User: How can a small protein cover a largely hydrophobic surface while also satisfying the backbone hydrogen-bonding groups along its exposed strand edges? That is the problem at this site on the bacterial regulatory protein CysB.

The target sequence is: MDDRDWVMLENLYFHNNISKTAQILYISQPALTKRIKHIEKEFQVPIIERGTRGIRFTAEGEYLAKCAGEMIERMRQMKETIWNMNQEVVGTIRLGVSNIFAKNMLPNILRLFKNRYPRVDYEVITGLSSEVYNLVYNKKVYFGFVRGDSHGRNRNVSSLKKIFVLLPRKKSISNSFPNCRGLNIKRMRT

The starting 66-residue minibinder is: DDDDDDDVNQKKLLKLLLRVILIEKKKNDDDDDDDDDDFYVIYPNEDYIIFGPGSVEGIEELIKFI

The two are predicted to dock like this:
């Protein structure tokens, strides 16, 4: 089982369709089916079941698809790390930070980052969390750091632990920090 | 006319910065009363502005997304 099989499993799980997966991978459907059968022989279990409207993953197949996604991610991280060893890290970080973050966390973070990447410069704008959001929205900074548990500003965002909140890039956002009760909360997909 | 190249470099710099933060959070995980550790990363996408939690798990997911 190799990296082509990991990519195949991840795509097959996401699309749940042999024909589409074969098209995306630029291989024939018989070749894709042969790879699936080879994997099932290697692990001595079925990984998919075929029905009238497509395929369904077995419990073992779902676990294997999850592992394949993790292997692909580790390969990407390894390649990126090696690429960065051969590249000079330069530029200007343009960021907004809440006042609490700027006082408590930012000095140590920037000190460590400057020691590692001494040719990077910084443009930092501090403010209220709503001001930082507006700086990102208006493209005055590229990204921001705000305190999620800020007293009296917006406690609803601070309750989010592992799920990203996606807000449309429209001018409908008020001056207050976003309230997550009225938002569509979605897990990000790779 | 170089905006696309600046955006790519800003993504690279953000990923590196998030990794430094992640290493530091993992080293200092025995802090039991610090309420100031909670933060969010605000990051723009083409269609969205993303609020990513500043927990170890949240930062790991954001790095994968970027």
């Amino acid at each position: 089982m190799d990296d082509r099989d990991w990519v195949m499993l991840e795509n097959l799980y996401f699309h749940n369709n042999i024909s589409k997966t074969a098209q995306i991978l630029y291989i024939s459907q018989p070749a894709l089916t042969k790879r699936i059968k080879h994997i099932e022989k290697e692990f001595q279990v079925p990984i998919i079941e075929r029905g009238t409207r497509g395929i369904r993953f077995t419990a073992e197949g779902e676990y294997l698809a999850k592992c394949a996604g993790e292997m692909i991610e580790r390969m990407r991280q390894m390649k990126e790390t090696i690429w960065n060893m051969n590249q000079e890290v330069v530029g200007t970080i343009r960021l907004g930070v809440s006042n609490i973050f700027a006082k408590n966390m930012l000095p140590n973070i920037l000190r460590l980052f400057k020691n590692r990447y001494p040719r990077v410069d910084y443009e930092v704008i501090t403010g209220l969390s709503s001001e930082v959001y507006n700086l990102v929205y208006n493209k005055k900074v590229y990204f921001g750091f705000v305190r999620g548990d800020s007293h009296g500003r917006n406690r609803n965002v601070s309750s989010l632990k592992k799920i990203f909140v996606l807000l449309p890039r429209k001018k409908s956002i008020s001056n207050s920090f976003p309230n997550c009760r009225g938002l569509n909360i979605k897990r990000m997909r790779t | 006319d170089d905006d696309d190249d600046d955006d790519v470099n800003q993504k690279k710099l953000l990923k590196l910065l998030l990794r430094v933060i992640l290493i530091e959070k993992k080293k200092n995980d025995d802090d039991d009363d610090d309420d100031d550790d909670d933060f969010y990363v605000i990051y723009p996408n083409e269609d969205y502005i993303i609020f990513g939690p500043g927990s170890v798990e949240g930062i790991e997911e954001l790095i994968k997304f970027i």

Advisor: The binder lays its first helix across nonpolar target residues, including Ile93, Phe113 and Phe145. Its first strand pairs with the target backbone at Gly144 and Val146, and its second at Val165 and Leu167. All structures and outcomes here are computed, and none is confirmed by experiment.

User: With that design as the template, what do the mutations p.Tyr43Asn, p.Glu61Gln and p.Phe65Arg do?

Advisor: They are strongly disfavored by the calculation. Asn43, in the first strand, gains contact with target Phe143, but position 61 in the second helix leaves target Phe164. The binder shifts, and Asp47 loses its backbone pairing with target Arg169. Position 65 has no lasting contact either way. Removing two aromatic rings might unsettle the binder's fold, though no single mutation can be blamed.

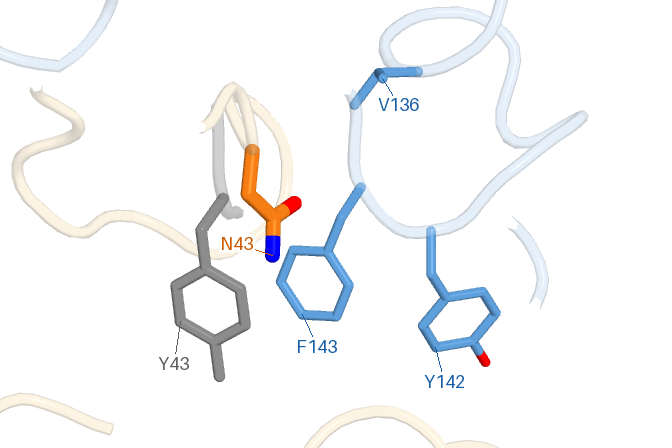
Position 43 in p.Tyr43Asn near target Val136, Tyr142 and Phe143, with the old side chain gray, the new one orange and target residues blue. Here and below, any dashes link polar atoms that lie close in one sampled model; the text counts only contacts that most of the models share.

User: What about p.Leu16Met with p.Gly58Tyr?

Advisor: This pair is predicted to impair binding. In the first helix, Met16 meets the same target residues as leucine: Val89, Phe113 and Tyr117. Tyr58 settles against target Phe164, which glycine only grazes, while binder Asn9 loses its hydrogen bond to target Val90. Flexible methionine may fit less snugly, but the contacts offer no clear cause.

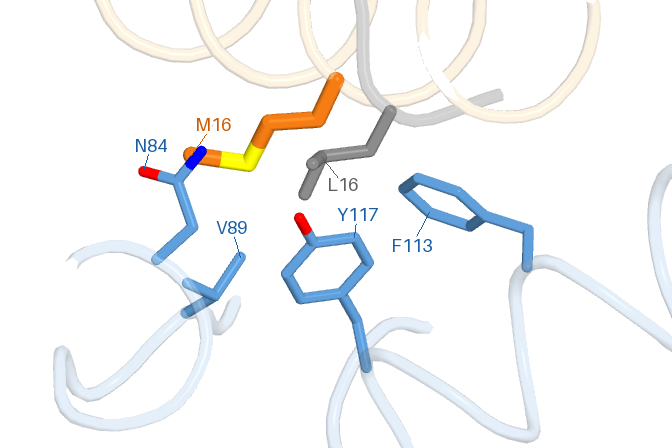
The p.Leu16Met mutation beside target Val89, Phe113 and Tyr117.

User: And p.Lys11Met with p.Leu16Phe?

Advisor: The calculation heavily disfavors them and finds no reliable placement for the binder. Lys11 has no consistent target partner in the template, whereas Leu16 sits among hydrophobic groups. A rigid ring might crowd that spot, but there are no trustworthy new contacts to check.

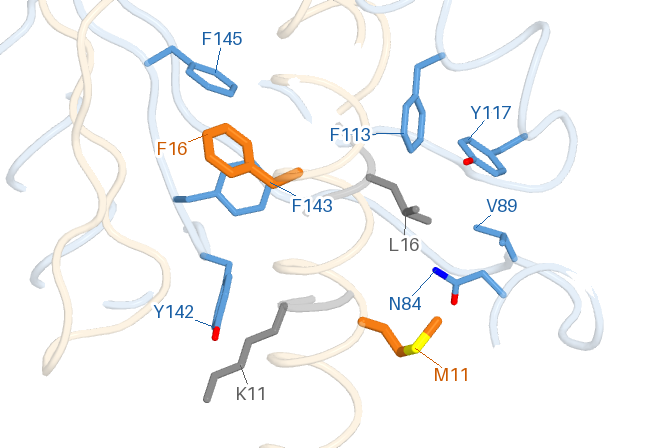
The p.Leu16Phe and p.Lys11Met mutations on the template's pose, near target Val89, Phe113, Tyr117 and Tyr142.

User: How do p.Asn9Arg, p.Leu14Phe and p.Glu46Lys fare?

Advisor: Predicted binding is essentially unchanged, so the template stays. Arg9 gives up the hydrogen bond to target Val90, while Phe14 keeps target Phe143 and also reaches Phe145. Loop position 46 only brushes target Arg169 with either charge. Small gains and losses may cancel.

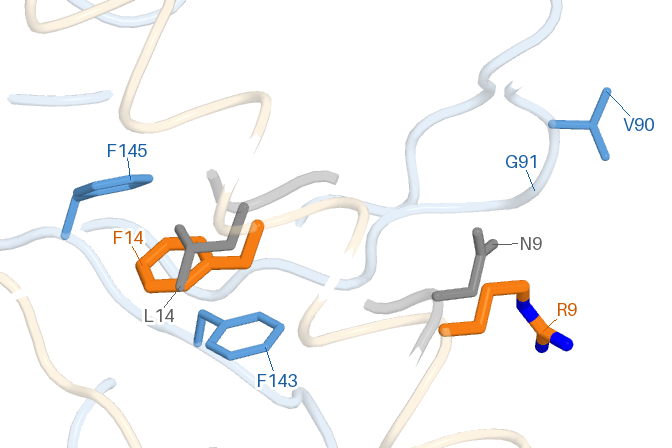
The p.Asn9Arg and p.Leu14Phe mutations with target Val90, Gly91, Phe143 and Phe145.

User: What comes of p.Lys12Arg, p.Ile23Asp and p.Ile42Val?

Advisor: Together they are predicted to improve binding, and this design becomes the template. Where lysine makes only glancing contact, Arg12 lies against target Trp83, Asn84 and Gln87, hydrogen bonding to Asn84 and the Gln87 backbone. Its broad guanidinium group suits both roles. Asp23 brings a negative charge near target Arg116. Val42 loses target Tyr133 but preserves the strand pairing. The round cannot apportion the credit.

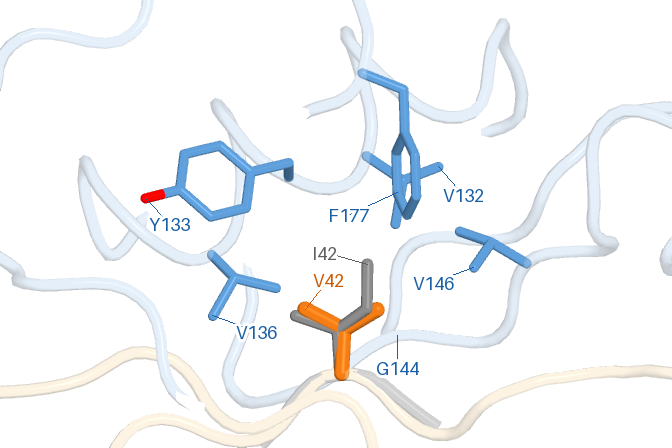
The p.Ile42Val mutation among target Tyr133, Val136, Gly144 and Val146.

User: On that template, what do p.Leu13Tyr and p.Tyr43Phe do?

Advisor: The calculation favors them, and both carry forward into a new template. Leu13 touches target Gly91 and Ile93; tyrosine also covers Val89 and Thr92 and hydrogen bonds to the Val90 backbone, as binder Asn9 lets go of it. Phe43 rests on target Phe143, which Tyr43 hardly reaches. Either could help: one pairs a ring with a polar group along exposed backbone, and the other offers a nonpolar ring to an aromatic neighbor.

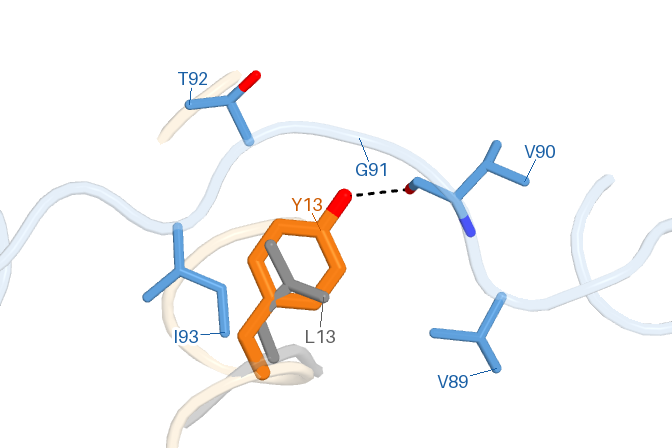
The p.Leu13Tyr mutation along target Val89, Val90, Gly91, Thr92 and Ile93.

User: What happens with p.Lys11Arg and p.Asp38Gly?

Advisor: The prediction hardly moves, and neither is kept. Arg11 leans on target Tyr142, as lysine now does. Gly38, just before the first strand, retains the backbone bond to target Gly148 and adds one to Arg147, so the aspartate side chain seems dispensable.

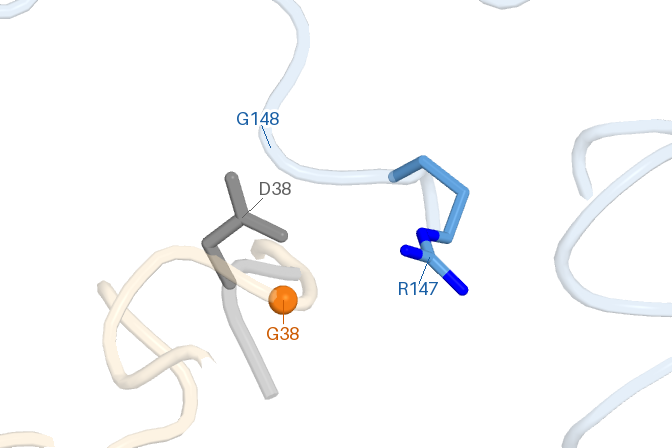
The p.Asp38Gly mutation beside target Arg147 and Gly148.

User: And p.Pro44Arg with p.Glu60Arg?

Advisor: They are neither favored nor disfavored, leaving the template in place. Pro44 contacts target Tyr142 and Arg169; arginine keeps Tyr142 and hydrogen bonds to the backbone of target Val136 and Val141. Position 60 stays clear of the target. The new bonds may only repay the cost of ordering and dehydrating a long, charged side chain.

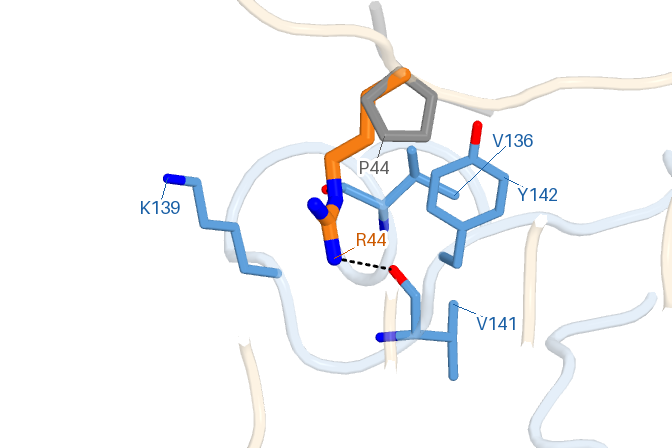
The p.Pro44Arg mutation with target Val136, Lys139, Val141 and Tyr142.

User: What is the effect of p.Leu17Ser, p.Glu46Lys and p.Glu61Asp?

Advisor: They are predicted to impair binding severely, and no dependable complex emerges. In the template, Leu17 nestles among target Ile109, Phe113, Phe143 and Phe145, a hollow that small, polar serine would fill poorly. That makes it the likeliest cause. Lys46 appears in an earlier neutral round, but shortening Glu61, which touches target Phe164, could contribute.

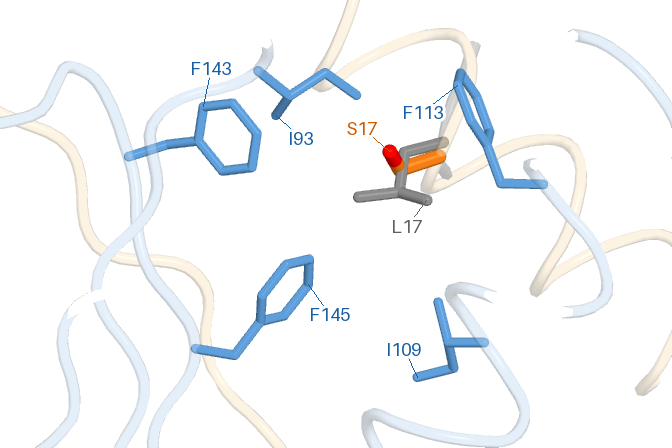
The p.Leu17Ser mutation on the template's pose, amid target Ile93, Ile109, Phe113, Phe143 and Phe145.

User: How about p.Asp6Glu and p.Glu24Ala?

Advisor: The calculation rates them level with the template, which stands. Either acid at position 6 forms a salt bridge with target Arg94. Ala24 gives up most of glutamate's contact with target Leu112, suggesting that this end of the helix contributes little.

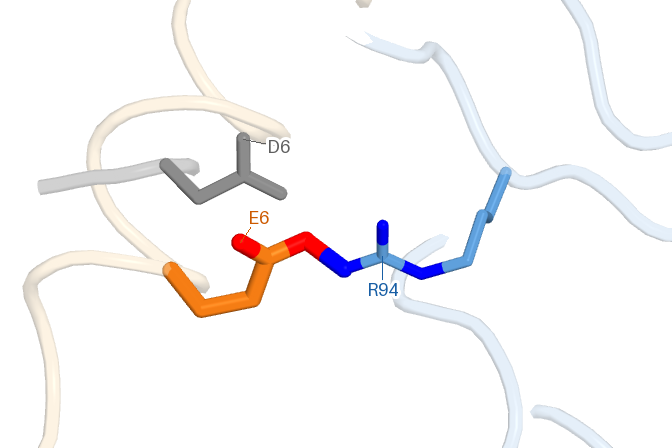
The p.Asp6Glu mutation next to target Arg94.

User: What of p.Val42Ile with p.Tyr48His?

Advisor: There is no appreciable predicted change, so neither is adopted. Ile42 regains target Tyr133, and His48 lies on target Leu166, Leu167 and Pro168 just as tyrosine does. Since restoring isoleucine has no evident cost here, the earlier gain more probably comes from Arg12 or Asp23.

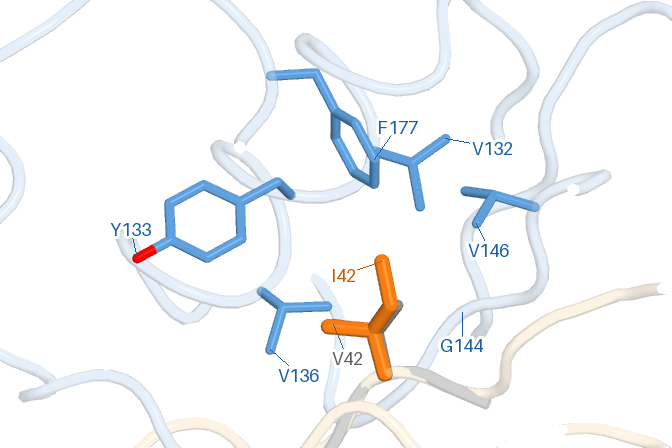
The p.Val42Ile mutation among target Tyr133, Val136, Gly144 and Val146.

User: Where do p.Phe39Ala, p.Ile49Gln and p.Glu61Asp lead?

Advisor: To a large predicted loss of binding. Ala39 abandons the phenylalanine's seat on target Phe101, Met105, Phe145 and Arg147. Gln49 keeps its backbone bond to target Leu167 but loses isoleucine's packing on Tyr133, Val136, Tyr137 and Arg169. Asp61 leaves target Phe164, and the binder moves. Both strands lose a hydrophobic anchor, which plausibly explains the drop, though the effects cannot be separated.

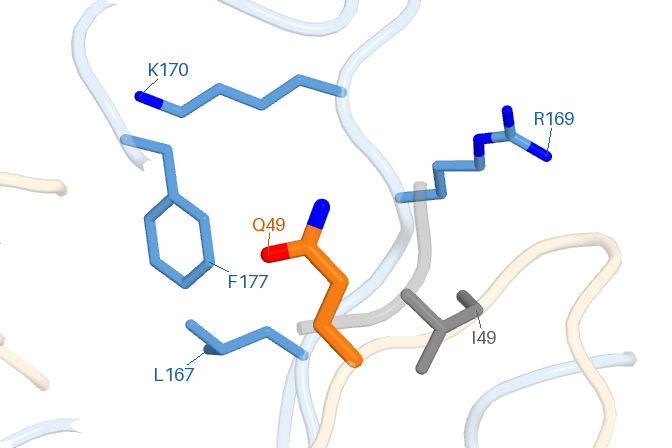
The p.Ile49Gln mutation near target Leu167, Arg169, Lys170 and Phe177.

User: And p.Asp5Tyr, p.Lys11Leu and p.Leu16Phe?

Advisor: This combination is disfavored. Tyr5 picks up target Lys139, but Leu11 drops target Tyr142, and Phe16 trades target Val89 for Asn84. Binder Asp6 and Gln10 lose their bonds to target Arg94, and Leu17 comes off target Phe145. The larger ring may nudge the helix aside, although both rounds with Phe16 also remove Lys11.

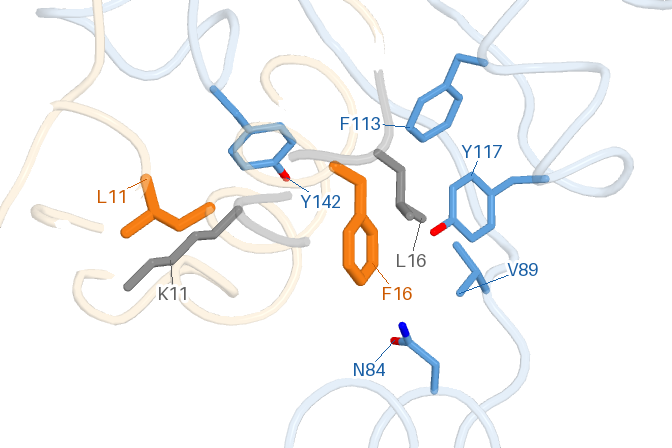
The p.Leu16Phe and p.Lys11Leu mutations with target Asn84, Val89, Phe113, Tyr117 and Tyr142.

User: What do p.Asn9His, p.Asn45Lys and p.Gly52Ala do?

Advisor: Their computed effect is negligible, and the template holds. Position 9 makes no sustained contact before or after. Lys45 loses the loop's backbone hydrogen bond to target Arg169, and Ala52 loses a faint touch on target Phe164. These interactions seem peripheral, or are offset by new hydrogen bonds from binder Arg12.

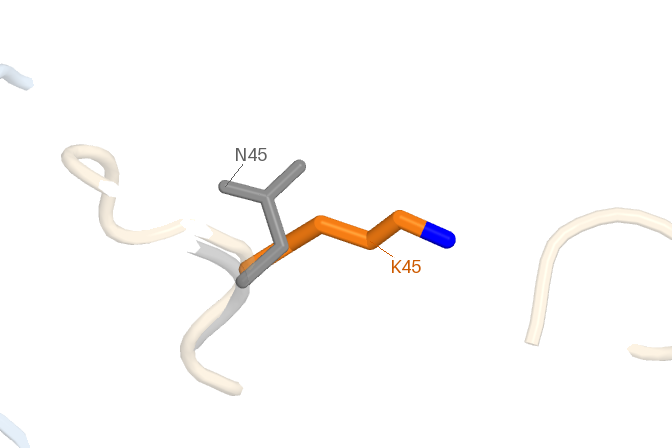
The p.Asn45Lys mutation, with no target residue near enough to draw.

User: How do p.Lys11Pro, p.Glu24Gln and p.Asp47Phe compare?

Advisor: The calculation disfavors them. Pro11 and Gln24 keep their respective target partners, Tyr142 and Leu112, but proline cannot donate a helical backbone hydrogen bond. Phe47 loses aspartate's backbone pairing with target Arg169 and only skims Leu167, and the binder is displaced. A distorted helix or an altered turn between the strands could be responsible.

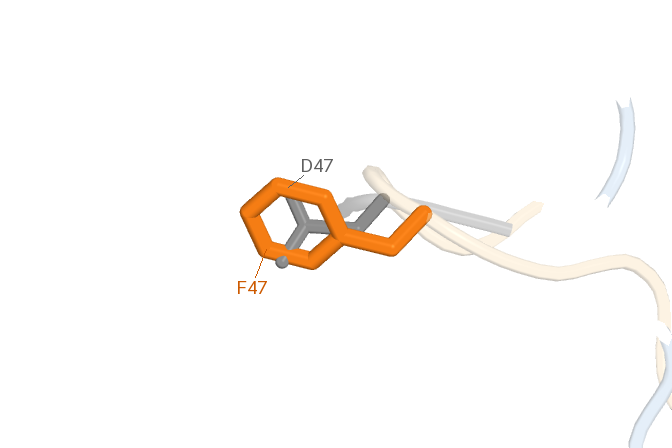
The p.Asp47Phe mutation, with no target residue within drawing distance.

User: Which design is best overall?

Advisor: The template carrying p.Lys12Arg, p.Leu13Tyr, p.Ile23Asp, p.Ile42Val and p.Tyr43Phe. It is predicted to bind better than the start, with a confidently modelled interface. In that model, Asp23 forms a salt bridge with target Arg116, while Arg12 rests on target Val89 without its earlier hydrogen bonds.

Its sequence is: DDDDDDDVNQKRYLKLLLRVILDEKKKNDDDDDDDDDDFYVVFPNEDYIIFGPGSVEGIEELIKFI

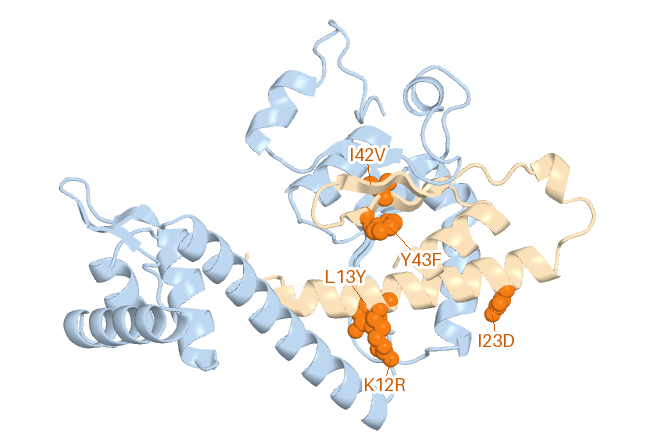
The whole final complex, with the target pale blue, the binder pale orange and side chains that differ from the start as orange spheres.

User: So what does this target want from a binder?

Advisor: The predictions favor hydrophobic anchors on a frame of paired strands, though the mutations come in groups, so individual preferences are inferences. On the binder's helix, they favor leucine at 16 and 17, around target Phe113, and tyrosine at 13, along the target's Val89 to Ile93 stretch. Arginine at 12 and aspartate at 23 suit the polar rim.

On the strands, they favor phenylalanine at 39 against target Phe101 and Met105, phenylalanine at 43 against target Phe143, valine or isoleucine at 42, and isoleucine at 49 against target Tyr133 and Tyr137. The backbone pairing should stay intact, including the turn at Asp47.

They argue against small or polar replacements at binder positions 17, 39 and 49, methionine or phenylalanine at 16, and proline within the helix. Nonpolar replacements for Lys11 and changes to Glu61 appear only in disfavored designs, so both merit caution. Extra hydrogen bonds at the edges bring no dependable predicted gain.